Scientist: The binder covers a mostly helical surface of a probable nicotinate-nucleotide adenylyltransferase from unclassified Acidobacteriota, where exposed hydrophobic side chains lie among charged ones.

The target sequence is MRVSKKIAILGGTFDPIHNGHLAAADTVASTFQVDEVHFVPAFSPPHKQSRGITSPFHRFSMVALATLPFDRFRTSTIEVDALEKRYTVETLEAMNRENPGAELLFIIGTDMYQEIEAWKNFRRLFDLAHLVIVNRPGFPFREDVAPFQVIKEPQVVTLPEKTAVFYLPFVELPISSTEIRDDRRRGAEVRQWLPPLVWSYIERNKLYS

The starting binder, a 75-residue minibinder, is MERRSERRRRVRRQLMMRMPPIFEVVLDEYGDEEFREIYEEFEERFERNDDDEDDLDLLEEVLQRLRRIIKRSRR

Predicted complex (target, then binder):
């Protein structure tokens, strides 16, 4: 009989977190009947250096505010509390230690999956968690990394005992944090892409303007 | 050179310092007196800096209490 907790993990810079992140997480959680989705703001992002990044404490605050209205969403301090750059494999290992017996699902977009072979110990990731790949428009799913299953439409999926890779093309991440930041700096309206509490936070702290 | 445990303690305190800005946004949006009571309790416990109370446990407790009230107010 199954009593183990299912925890999905969505990592990111979240500069800022936006409605696309929430919608994708909610859909994945329903698909796999996940107990909790942990949003994990990065302390220092490894690849995203087109501009200076917003303080991890601001990004944590926005993720906390975004997740408060959702019963099954949590904001994790695990990467900020690490005091230094933490690789995904280390985050998943820490999640396992903090949640013994839990089944982990790691959510990433097709854009991040394209570069996954460059991640530290990337093969180890497949041992630690199921991978759930969601569609970032403009970035094709890579079929040559690992065996995978495609879930083409909304449905409930029972997790296999052995960790697996799932591609969910119907779950999309069309909104980009970079576009939100750039648009706001240009004076364009961005609040429609953001959770209301996150917009209030951005406005009060004069972020991205 | 600052030790890792001292640096971790400093970062955890910085995370806790994000609670007042979070409360400001929540209070503006919902305006419920229960949020104000939680904020006042948080301030008292945080300022005590009690060795028996883990900063991250307090942070998580407060976020869960905020979540429960927000859920109730959306009904």
């Amino acid at each position: 009989m199954r009593v183990s907790k299912k925890i999905a993990i969505l990592g990111g810079t979240f500069d800022p977190i936006h409605n696309g992140h929430l919608a994708a997480a909610d859909t994945v959680a329903s698909t796999f009947q996940v107990d909790e989705v942990h949003f994990v703001p990065a302390f220092s992002p490894p690849h995203k250096q087109s501009r200076g990044i917003t303080s991890p404490f601001h990004r944590f605050s926005m993720v906390a505010l975004a997740t408060l209205p959702f019963d099954r969403f949590r904001t994790s301090t695990i990467e900020v509390d690490a005091l230094e750059k933490r690789y995904t494999v280390e985050t998943l290992e820490a999640m396992n230690r903090e949640n013994p017996g839990a089944e982990l699902l790691f959510i990433i977009g097709t854009d991040m999956y394209q570069e996954i072979e460059a991640w530290k110990n990337f093969r180890r990731l497949f041992d630690l968690a199921h991978l759930v790949i969601v569609n970032r428009p403009g970035f094709p799913f890579r079929e040559d990394v690992a065996p995978f299953q495609v879930i083409k439409e909304p449905q409930v999926v029972t997790l296999p005992e052995k960790t697996a890779v799932f591609y969910l093309p119907f779950v999309e991440l069309p909104i980009s944090s970079t576009e939100i930041r750039d648009d706001r700096r240009r004076g364009a309206e961005v609040r429609q892409w953001l959770p209301p509490l996150v917009w209030s936070y951005i406005e009060r702290n004069k972020l991205y303007s | 050179m600052e030790r890792r445990s001292e640096r971790r303690r400093r970062v955890r305190r910085q995370l806790m310092m994000r609670m007042p800005p979070i409360f400001e946004v929540v209070l503006d949006e919902y305006g419920d007196e229960e949020f104000r009571e939680i904020y006042e309790e948080f301030e008292e416990r945080f300022e005590r800096n009690d060795d028996d109370e883990d900063d991250l446990d307090l942070l998580e407790e407060v976020l869960q209490r905020l979540r429960r009230i927000i859920k109730r107010s959306r009904r």

Colleague: All structures and binding effects here come from computation, not from experiments. The binder's first helix runs past the target's L83, F57, L65 and Y201, while its third covers F60 and L68. Each round is compared with the template, the best design so far.

Scientist: Before I order R67→M/I70→L, does it hurt binding?

Colleague: Yes, predicted binding suffers badly. In the third helix, R67 hydrogen-bonds to the target's F73 backbone, and I70 rests against its L68 and P69. Methionine's side chain cannot donate that bond, which may matter, but the variant has no reliable placement to inspect.

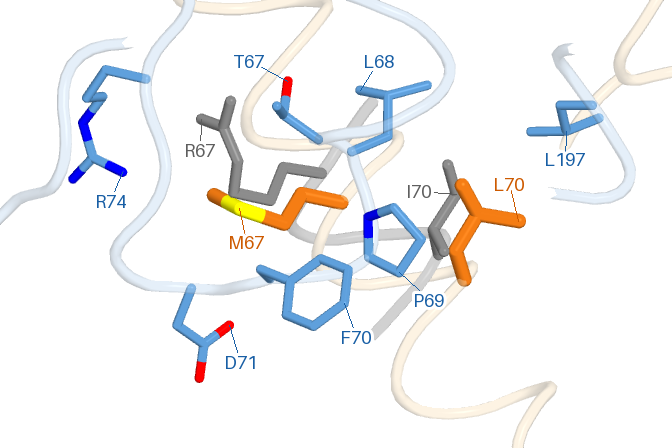
R67→M/I70→L near target L68, P69 and D71, with old side chains gray, new ones orange and target residues blue. Only one of the repeated predictions is pictured each time, with dashes for its possible hydrogen bonds; the text counts only contacts that most of the models share.

Scientist: Does R7→F/Q14→N/E24→R/Y30→R tend to improve or spoil binding?

Colleague: It is predicted to spoil it severely, leaving no dependable pose. The original residues meet the target's L83, F57, R204 and L197, respectively. E24→R replaces a salt-bridge partner of R204 with a like charge, a plausible but unisolated cause.

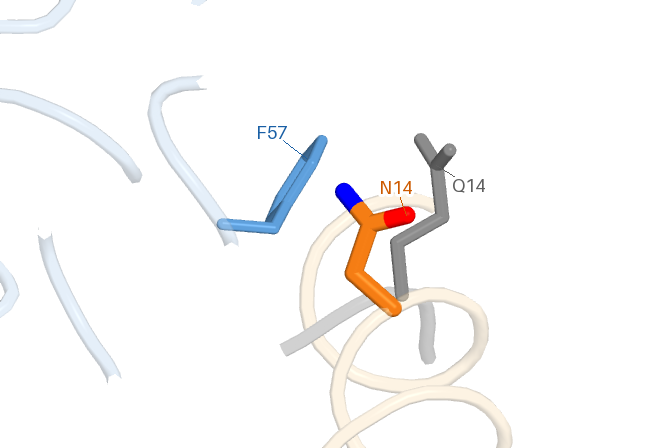
Q14→N beside target F57, with the variant overlaid on the earlier pose.

Scientist: How does Q64→R/R67→Q alter recognition of the target?

Colleague: Modelled recognition improves, so this becomes the template. Q67 hydrogen-bonds to the target backbone at T67 and F70 as well as F73. An amide can both donate and accept, and this one also removes a positive charge near the target's R74. Yet the new R64 lies against that same arginine, so charge relief is an incomplete explanation, and neither swap earns sole credit.

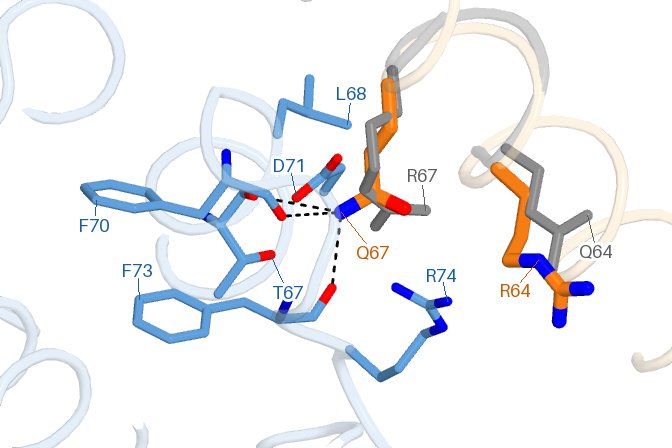
Q64→R/R67→Q among target T67, F70, F73 and R74.

Scientist: Would Q14→K/L63→R hurt binding?

Colleague: Yes, heavily, according to the prediction, and no trustworthy complex emerges. Q14 touches the target's F57, and L63 its A64. Putting a charge into the leucine's nonpolar surroundings is probably costly.

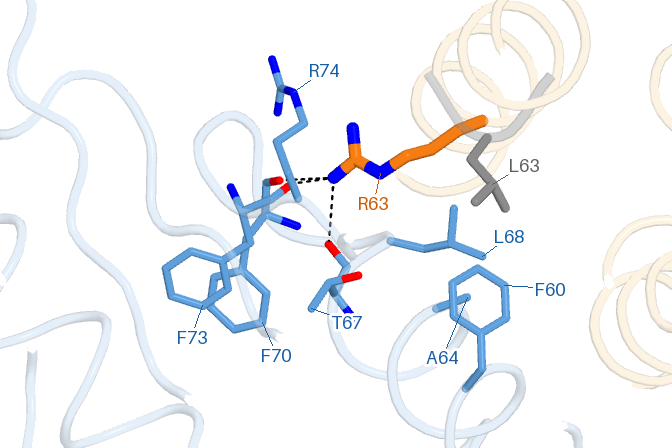
L63→R near target F60, A64 and L68.

Scientist: Is R18→A/Q67→N likely to improve binding or spoil it?

Colleague: It spoils predicted binding. Alanine only grazes the target's F57 and loses the arginine's hydrogen bonds to S61 and Y201. The shorter N67 bonds to the target backbone at L68 and F70, giving up T67 and F73. Lost reach at either position could be responsible.

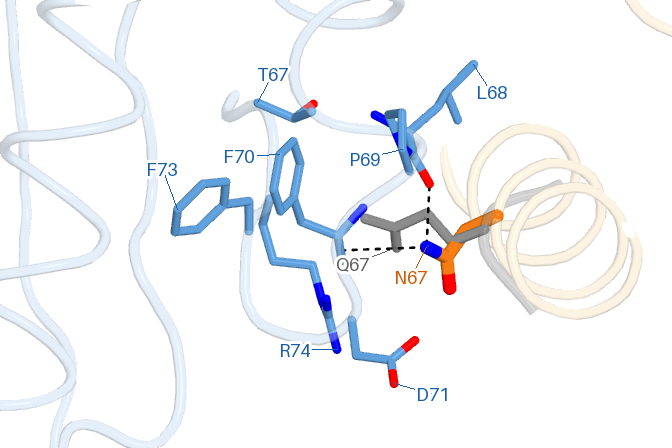
Q67→N beside target T67, L68, F70 and F73.

Scientist: What does V11→M/Q14→M/V25→M/I70→Y do to recognition?

Colleague: Computed recognition worsens sharply. M11 adds the target's F43 and V80, M14 keeps F57, M25 adds R204, and Y70 adds P69 and L197. However, the binder's R4, Y30 and L63 lose contacts. The extra bulk may disturb how the helices sit.

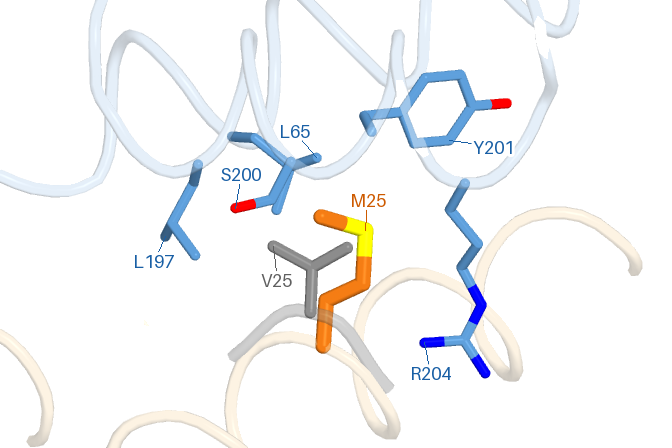
V25→M among target L65, L197, Y201 and R204.

Scientist: Before ordering R12→M/Q14→K/R18→H/K71→L, should I expect weaker binding?

Colleague: Yes, predicted binding suffers. M12 and L71 make nonpolar contacts but give up salt bridges to the target's D81 and D71. K14 and H18 still touch its F57, though the bonds from position 18 to S61 and Y201 go. Any of those polar losses might contribute.

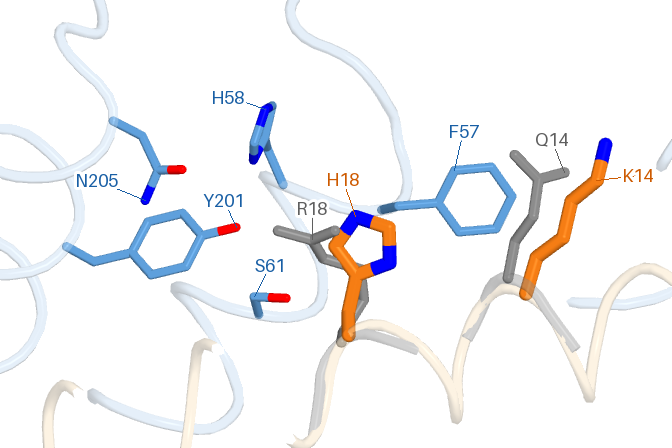
R18→H/Q14→K near target F57, S61 and Y201.

Scientist: Does V11→F/L15→F/E24→D/R64→K improve or spoil binding?

Colleague: It spoils it greatly in the model. F11 gains the target's F43, but F15 loses T77 and V80, and the binder's Q14 leaves F57. D24 keeps the bridge to target R204, and K64 stays near target R74 without resting on it. The rigid rings perhaps fit less well than the branched side chains.

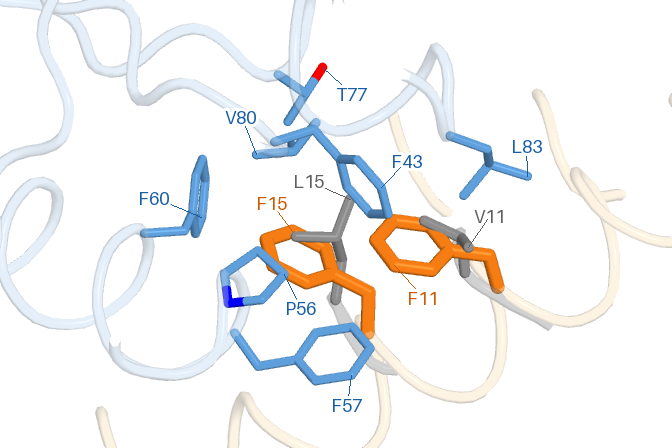
L15→F/V11→F among target F43, F57, F60 and V80.

Scientist: How does R12→Y/Q14→M/E24→Q/I70→V change recognition?

Colleague: Predicted recognition becomes much worse. M14 keeps the target's F57, and V70 touches L68 and P69. But Y12 and Q24 are uncharged, so the bridges to target D81 and R204 disappear, as does the one from binder R4 to target E84. That suggests charge pairing along the first helix matters.

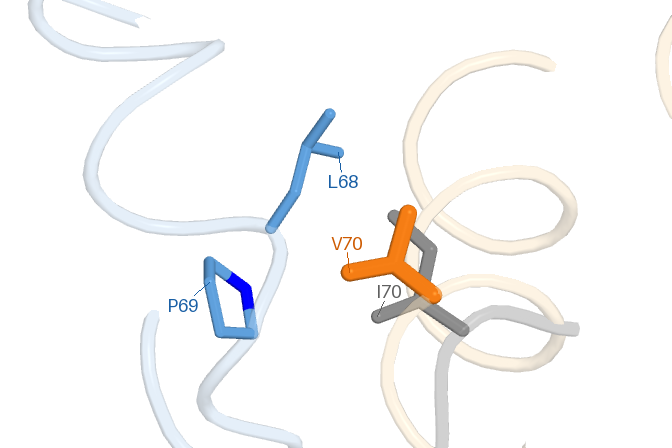
I70→V beside target L68 and P69.

Scientist: Is Q14→V/R18→S/V25→H/R74→Y harmful to binding?

Colleague: Yes, the expected loss is large, and the binder's placement is uncertain. In the template, Q14 and R18 cover the target's F57, V25 nestles among L65, L197 and Y201, and binder R74 bonds to the target's P69 backbone. A polar ring may suit the valine's site poorly, but all these contacts are at risk together.

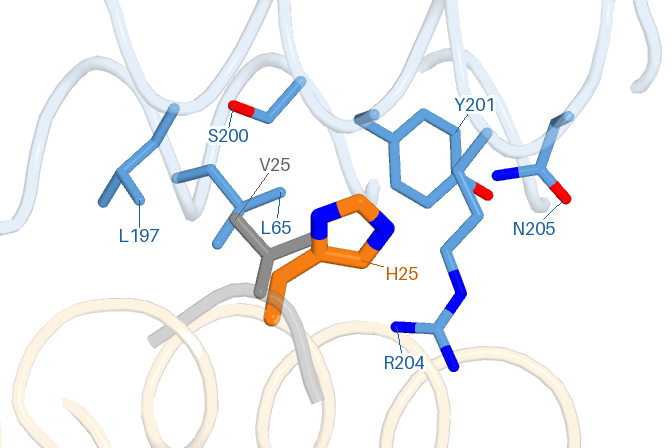
V25→H among target L65, L197 and Y201.

Scientist: Which way does L15→W/P21→V move binding?

Colleague: Downward, by the prediction. V21 meets the target's Y201, which proline only brushes. W15 keeps F57, F60 and V80 but loses T77, while the binder's R18 loses its bonds to S61 and Y201. The large indole may shift the helix.

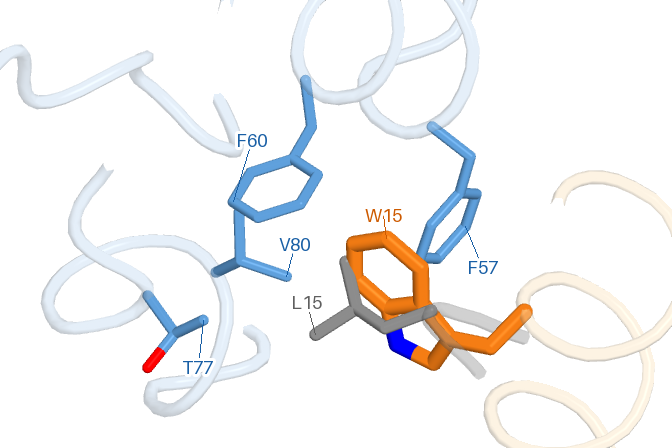
L15→W among target F57, F60, T77 and V80.

Scientist: How does L59→Y/I70→M affect recognition?

Colleague: Modelled recognition is essentially unchanged, so the template stays. Y59 trades the target's F60 for T77, and flexible M70 extends from L68 to P69 and L197. The third helix gains contacts while the first loses some, which may balance out.

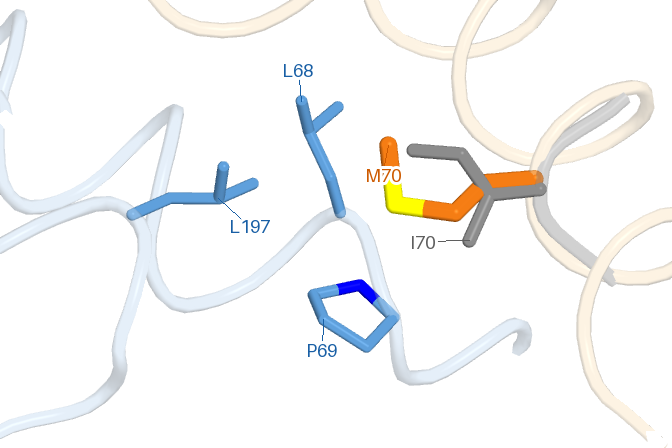
I70→M beside target L68, P69 and L197.

Scientist: Before L15→N/R64→L goes on an order, does it hurt binding?

Colleague: Yes, predicted binding falls steeply, with no credible pose. L15 sits among the target's F57, F60 and V80, where a small polar amide probably cannot replace it. Binder R64's contact with target R74 is also at stake.

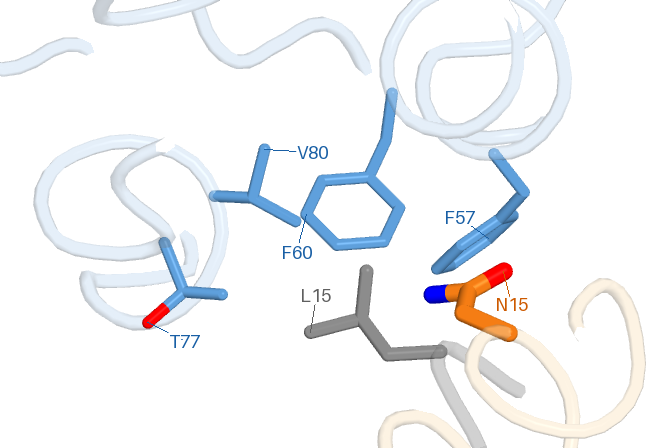
L15→N near target F57, F60 and V80, overlaid on the earlier pose.

Scientist: Does I22→E/V25→Y/L56→A/R74→F tend to help or spoil binding?

Colleague: It is expected to spoil it badly, and no convincing arrangement forms. I22 and V25 both cover the target's L65, where a charge and a large ring seem poor fits. The other swaps remove side chains that meet target D81 and the P69 backbone.

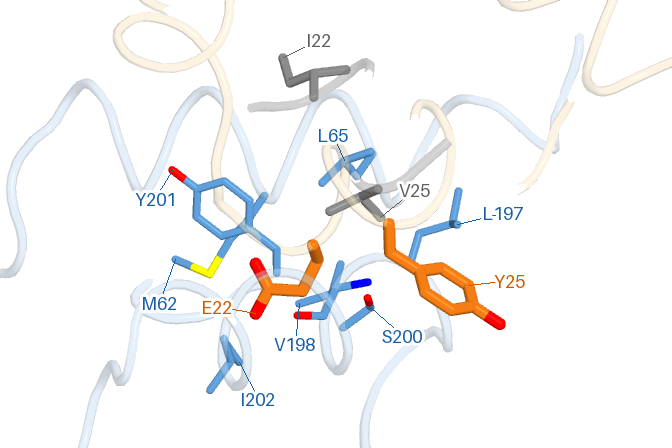
V25→Y/I22→E near target L65, L197 and Y201, overlaid on the earlier pose.

Scientist: What happens to recognition with R64→Q/Q67→E?

Colleague: It worsens drastically in the prediction, and the pose is unresolved. Position 64 merely returns to its starting residue, which casts suspicion on E67. Glutamate has glutamine's shape but cannot donate hydrogen bonds to backbone carbonyls, and the target's acidic D71 is nearby.

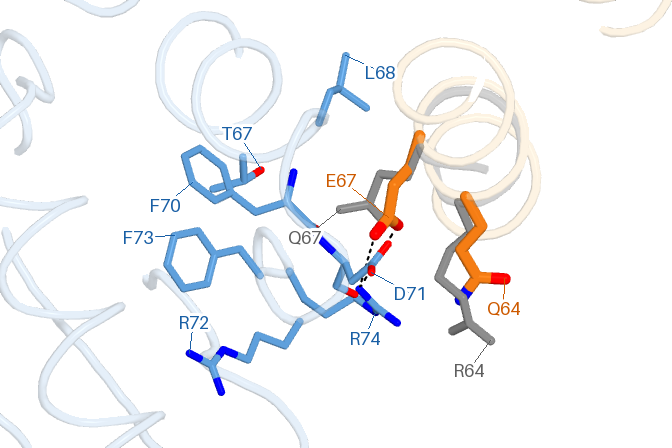
Q67→E/R64→Q near target F70, D71, F73 and R74.

Scientist: Would Q14→E/R18→H/P21→M/D54→E hurt binding?

Colleague: No, it helps predicted binding and becomes the template. M21 lies against the target's Y201, which proline hardly reaches, and methionine suits both a helix and an aromatic neighbour. E14 and H18 keep contact with target F57, while position 54 has no lasting target contact either way. The bonds from R18 to S61 and Y201 vanish, so they appear dispensable here. No swap can be credited alone, and R18→H also features in an earlier losing set.

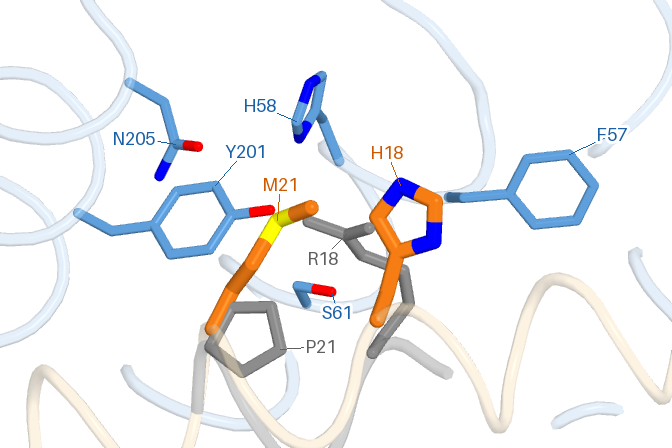
R18→H/P21→M near target F57, S61 and Y201.

Scientist: Which design comes out best overall?

Colleague: That one, carrying Q14→E/R18→H/P21→M/D54→E/Q64→R/R67→Q. It is predicted to bind better than the start, with a confidently modelled interface.

Its sequence is MERRSERRRRVRRELMMHMPMIFEVVLDEYGDEEFREIYEEFEERFERNDDDEEDLDLLEEVLRRLQRIIKRSRR

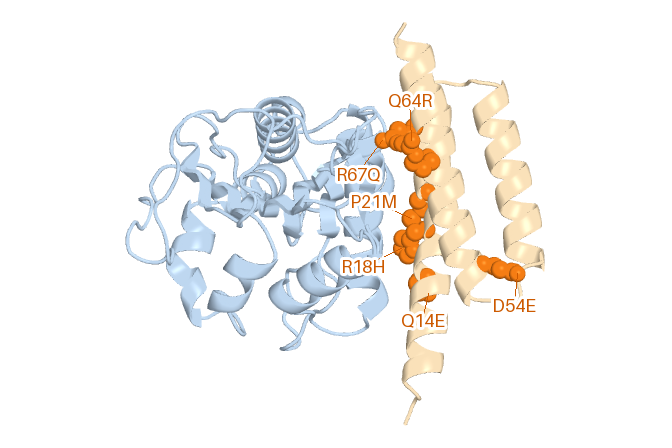
The final complex, with the target pale blue, the binder pale orange and side chains changed from the start as orange spheres.

Scientist: So what does this target want from a binder?

Colleague: The predictions favor modest aliphatic side chains at the centre: binder V11 and L15 over the target's F57 and V80, I22 and V25 around its L65, and L63, L66 and I70 along its F60 to L68 stretch. They favor glutamine at binder position 67 for bonding to the target backbone, with R64 alongside, and methionine at 21 against target Y201, together with E14 and H18 at F57. At the edges, they favor complementary charges, with binder R4 and R12 facing target E84 and D81, and binder E24 and D28 facing target R204.

Designs that put aromatic rings at binder positions 11, 15 or 25, add polar groups at 15, 22 or 63, replace Q67, or break those salt bridges all fare worse in the predictions. Since the swaps come in groups, those are patterns to avoid, with no single residue proven responsible.